Designing a minibinder for the RNase P modulator RnpM

The binder covers a positively charged surface of RnpM from Ezakiella: a short helix, the loops at either end and an arginine on a nearby strand. The target sequence may be a single domain of the protein. All structures and binding effects here come from computation, not experiment.

Target: MTKTKKEVLRTCIVCRKQFLKEDLIRVVRTADSLVVVDNTGKINGRGAYISKNEDVINDKNLRFRIQNALKVKFSDEEFEKLLSDIKEGAMLE

Starting binder, 87 residues: MIKKYKLRVKYREKGLIKEKKAILLVDVDKKIAIMIDEKGNVKPEKIDGDATNQTNIGNALMMLLSDIDVASIVLVDEDGKEEVLMN

The target's helix presents Phe64, Arg65, Gln67 and Asn68, with Asn61 before it, Lys71, Val72 and Lys73 after it, and Arg16 on the strand. Each round makes swaps in the binder and compares the variant with the reference, the best design so far.

Round 1. What is A60P+L65V+I68M likely to do to binding?

Result: Likely diminish it greatly. In the reference, binder Leu65 and Ile68 hydrogen-bond through their backbones to target Asn68, while binder Ala60 grazes target Lys73. The variant has no reliable placement on the target. Proline and valine both suit helices poorly and may distort the binder's first helix, but no swap is tested alone.

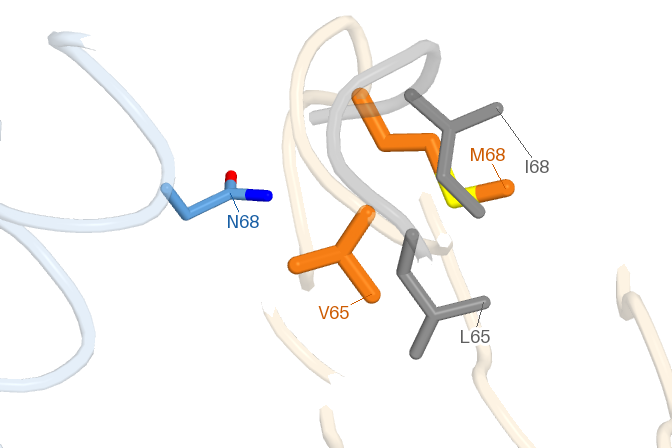
L65V and I68M near target Asn68, overlaid on the reference pose, with old side chains gray, new ones orange and target residues blue. Throughout, dashed lines are the polar contacts of just the one model drawn; the text counts only contacts that most of the models share.

Round 2. Does M62N+L65Q+N87G gain or lose predicted affinity?

Result: It loses heavily. Binder Met62, in the first helix, lies against target Phe64, Gln67 and Asn68, and the backbone of binder Asn87 bonds to target Asn61 and Arg65. No dependable complex emerges for the variant. Polar replacements for Met62 and Leu65 plausibly weaken hydrophobic packing, while glycine may loosen the tail.

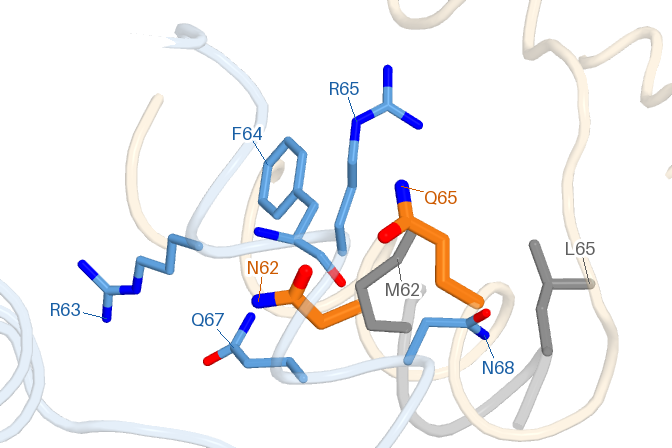
M62N and L65Q overlaid on the reference pose, near target Phe64, Gln67 and Asn68.

Round 3. Does R12Y+K46Y+V70F make the binder stick better in the model?

Result: No, predicted binding is far worse. Binder Arg12 rests on target Arg16, binder Lys46 makes a backbone hydrogen bond to target Lys73, and binder Val70 both packs against and bonds to target Asn68. With the aromatic replacements, the binding mode becomes uncertain. Phenylalanine may crowd Asn68, though the swaps cannot be separated.

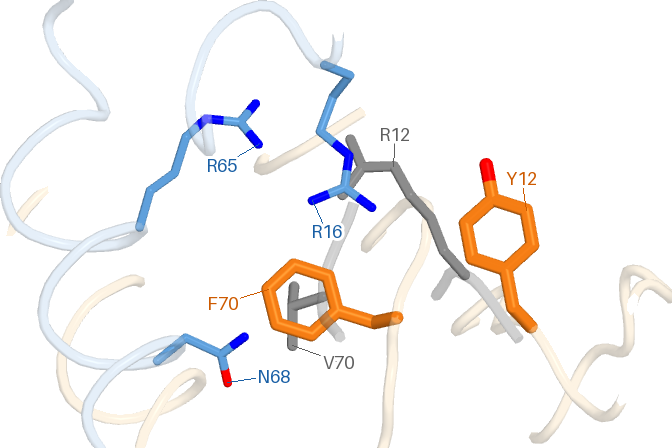
V70F and R12Y with target Arg16, Arg65 and Asn68.

Round 4. Does E45I+K46Y+M62Y raise, lower or preserve predicted binding?

Result: Lowers it sharply. Binder Glu45, on the fourth strand, forms a salt bridge with target Lys73, which isoleucine cannot do. Tyrosine at binder position 62 also puts a rigid ring where flexible methionine fits against the target helix. Either could explain why the variant finds no convincing pose, as could K46Y.

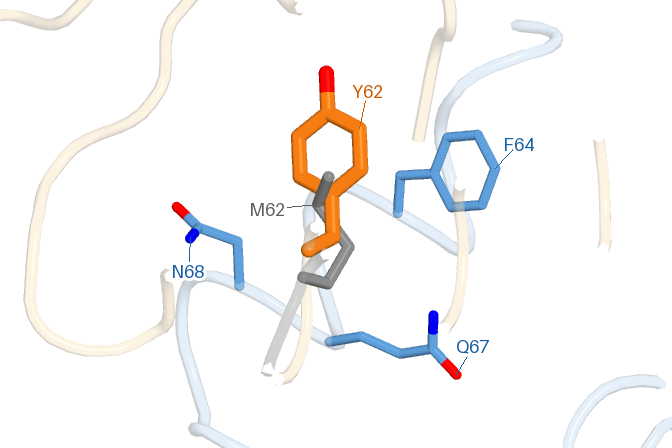
M62Y overlaid on the reference pose, beside target Phe64, Gln67 and Asn68.

Round 5. Up, down or flat: how does D48S+M62F+L65Q affect modelled binding?

Result: Down, by a wide margin. Binder Asp48, in a loop, is another salt-bridge partner of target Lys73, and serine lacks its charge. Phenylalanine keeps binder position 62 hydrophobic but changes its shape, and glutamine again replaces binder Leu65. The complex is too uncertain to show which matters most.

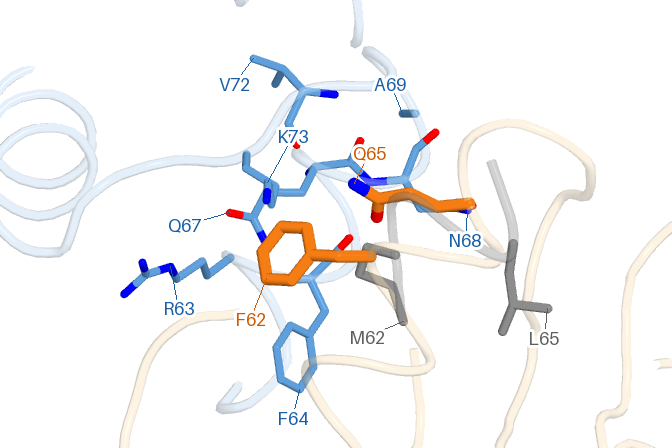
M62F and L65Q overlaid on the reference pose, with target residues including Phe64, Gln67 and Asn68.

Round 6. With E45D, would the binder be expected to hold on more firmly?

Result: No, much less firmly. Aspartate keeps the charge that binder Glu45 offers target Lys73, but is one carbon shorter, and the model no longer places the binder reliably. Reach may matter in this particular sequence, although without a trustworthy structure that remains a guess.

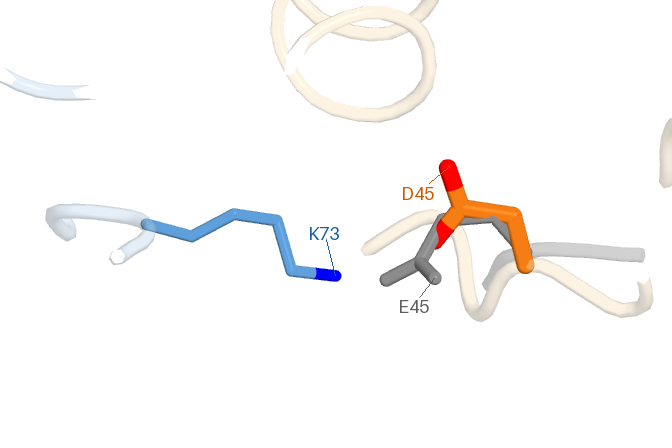
E45D overlaid on the reference pose, beside target Lys73.

Round 7. What is D69N likely to do to binding?

Result: Likely diminish it severely. Binder Asp69, in the loop after the first helix, forms a salt bridge with target Arg16. Asparagine has nearly the same shape but no charge, and the variant lacks a credible pose. Since this swap stands alone, the charge itself appears important.

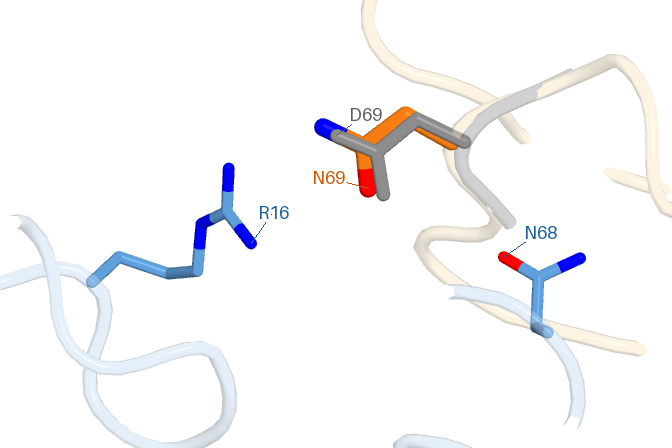
D69N overlaid on the reference pose, near target Arg16 and Asn68.

Round 8. Does K46E+A60Y+M63K gain or lose predicted affinity?

Result: It loses a great deal. Binder Met63 packs along target Lys71, Val72 and Lys73. Lysine there would bring positive charge to an already positive loop, and tyrosine at binder position 60 adds bulk nearby. The variant's placement is unresolved, so these explanations stay tentative and the effect of K46E is unknown.

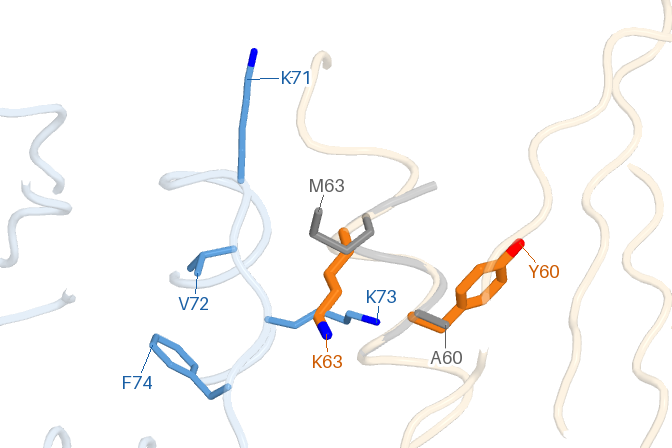
M63K and A60Y overlaid on the reference pose, by target Lys71, Val72, Lys73 and Phe74.

Round 9. Does R12Y+K20M+L64I make the binder stick better in the model?

Result: Yes, predicted binding improves, and this variant becomes the reference. Binder Arg12, on the first strand, sits close to the like charges of target Arg16 and Arg65. Tyrosine keeps the packing on Arg16 without that repulsion. Binder positions 20 and 64 make no lasting target contact before or after. Charge relief is an appealing explanation, though R12Y is not isolated. Its presence here suggests that round 3 owes its loss to the accompanying swaps.

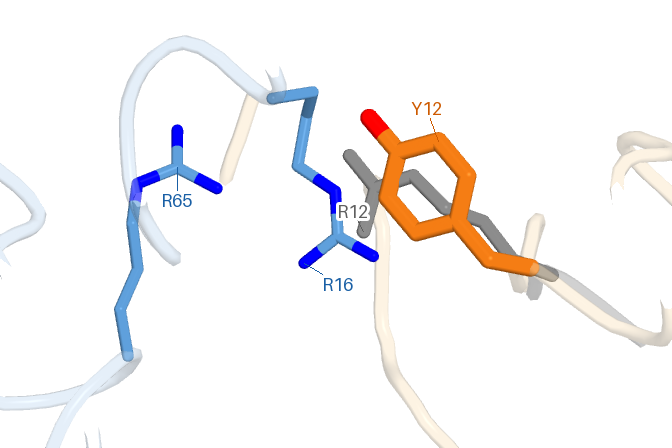
R12Y beside target Arg16 and Arg65.

Round 10. Does E45A+M63F+L85I raise, lower or preserve predicted binding?

Result: Lowers it drastically. Alanine removes the acid that binder Glu45 presents to target Lys73. The other swaps reshape hydrophobic contacts: binder Met63 against the target's Lys71 to Lys73 loop, and binder Leu85, on the last strand, against target Phe64. No stable docking is predicted, and any of the three could contribute.

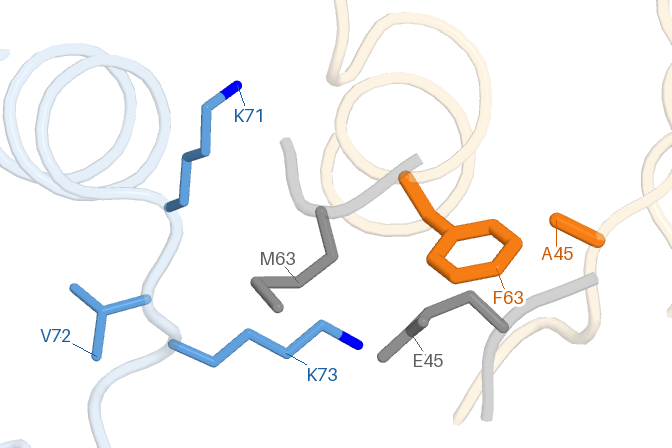
M63F and E45A with target Lys71, Val72 and Lys73.

Round 11. Up, down or flat: how does E13K+P44T+E45D affect modelled binding?

Result: Up, and all three swaps carry forward. Binder Asp45 makes the same salt bridge to target Lys73 as glutamate does, while binder positions 13 and 44 have no persistent target contact in either form. Given round 6, aspartate is evidently not too short in every setting. Replacing the neighbouring proline may let the strand adjust, but E13K and the round 9 swaps are also present, and the contacts do not explain the gain.

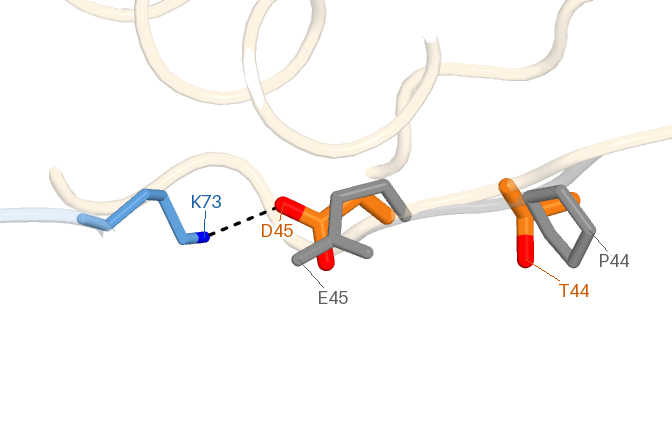
E45D and P44T near target Lys73.

Round 12. With D45T, would the binder be expected to hold on more firmly?

Result: No, far less firmly. Threonine suits a strand but cannot replace the salt bridge from binder Asp45 to target Lys73, and the predicted pose becomes unreliable. This lone swap suggests that position 45 needs an acid, although round 6 shows that an acid is not always enough.

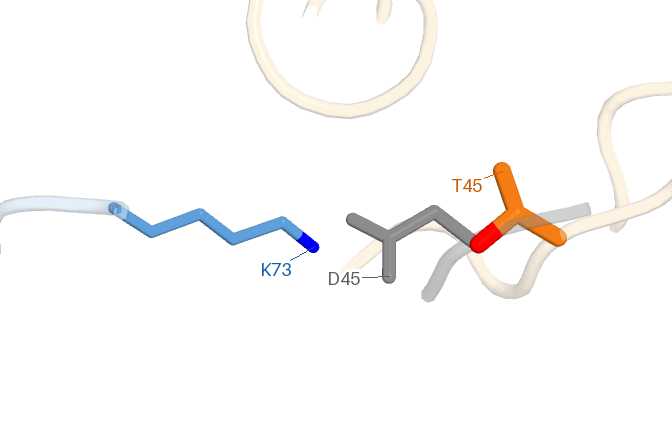
D45T beside target Lys73.

Round 13. What is D79N likely to do to binding?

Result: Likely nothing, so the reference stays. Binder position 79 lies in a loop and does not consistently touch the target as either residue. The same chemical change is costly at binder Asp69, suggesting that an acid's value depends on having a partner.

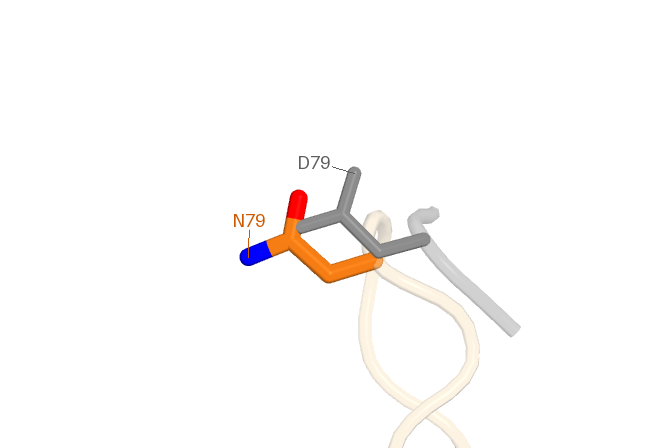
D79N, with no target residue close enough to draw.

Round 14. Does Y12R+S66D+M86F gain or lose predicted affinity?

Result: It loses substantially. Arginine returns positive charge to binder position 12, near target Arg16. Binder Ser66 rests against target Lys71, and binder Met86 fits among target Asn61, Phe64 and Arg65. The variant has no well-defined complex. Since the starting design docks with Arg12, the aspartate or the rigid phenylalanine may well share the blame.

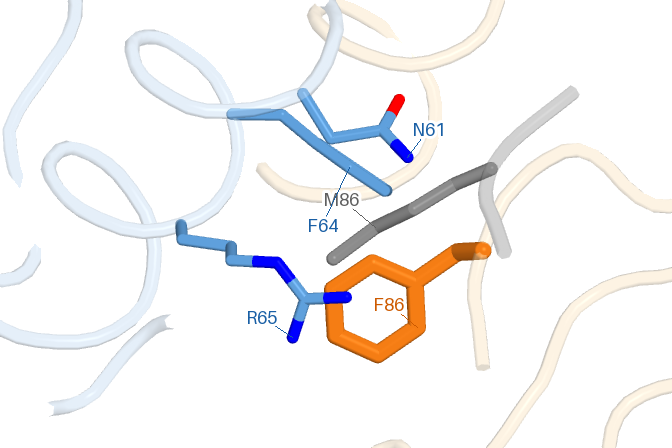
M86F with target Asn61, Phe64 and Arg65.

Round 15. Does T55W+G58L+V70I make the binder stick better in the model?

Result: No, predicted binding is much worse. Binder Thr55 and Gly58, in the first helix, only skim target Phe64, whereas tryptophan and leucine pack against it. Binder Ile70 keeps valine's contacts with target Asn68, and the backbones of binder Ile70 and Ala71 gain hydrogen bonds to target Arg65. However, binder Met62 loses its packing on target Asn68, and binder Leu85 comes away from target Phe64. The added bulk seems to displace existing packing, so new contacts need not mean a better fit.

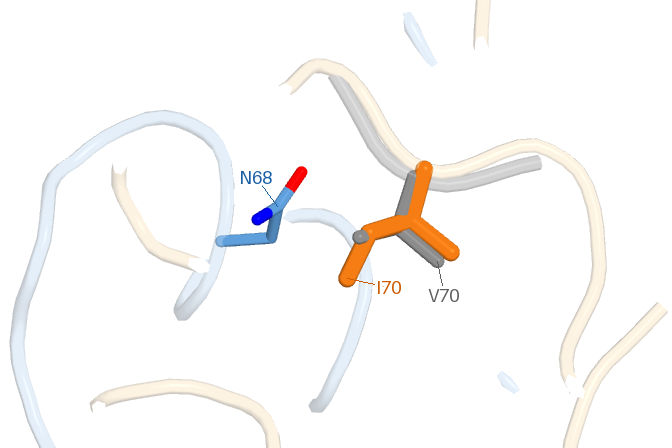
V70I beside target Asn68.

Round 16. Does S72G raise, lower or preserve predicted binding?

Result: Raises it, and the swap is kept. Binder position 72, on the fifth strand, has no regular target contact as serine or glycine, so the contacts offer no explanation. Glycine might let the preceding loop settle more comfortably.

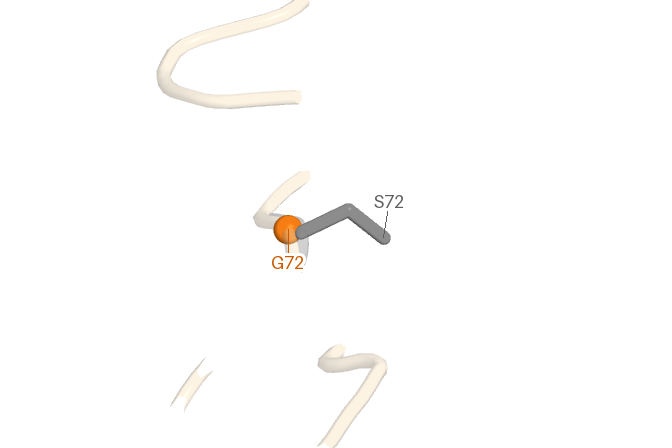
S72G, with no target residue near enough to be shown.

The best design overall carries R12Y+E13K+K20M+P44T+E45D+L64I+S72G. It is predicted to bind far better than the start, and its interface is modelled with confidence.

Final binder: MIKKYKLRVKYYKKGLIKEMKAILLVDVDKKIAIMIDEKGNVKTDKIDGDATNQTNIGNALMMILSDIDVAGIVLVDEDGKEEVLMN

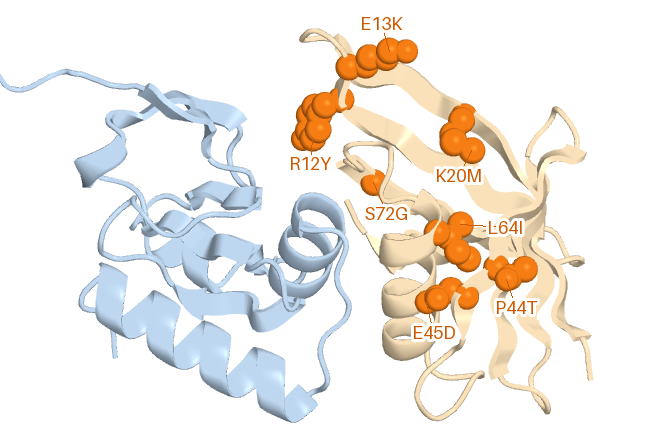
The whole final complex, with the target pale blue, the binder pale orange and side chains that differ from the start as orange spheres.

The predictions favor acids facing the target's positive charges: binder Asp69 at target Arg16, and binder Asp45 and Asp48 at target Lys73. Single swaps support this at positions 69 and 45, and whether 45 accepts aspartate depends on the surrounding sequence. At binder position 12, they lean toward uncharged tyrosine against target Arg16.

They also favor keeping the flexible hydrophobic side chains: binder Met62, Leu85 and Met86 around target Phe64, and binder Met63, with small Ser66 beside it, on the target's Lys71 to Lys73 loop. That evidence comes from combined swaps. Hydrogen bonds complete the interface, from the backbones of binder Leu65, Ile68 and Val70 to target Asn68, from binder Asn59 to target Gln67, and from the backbones of binder Lys46 and Asn87 to target Lys73 and Arg65, respectively.

The models argue against neutralizing paired acids, placing positive charge directly opposite the target's, putting proline in the contact helix, or crowding Phe64 and Asn68 with larger side chains.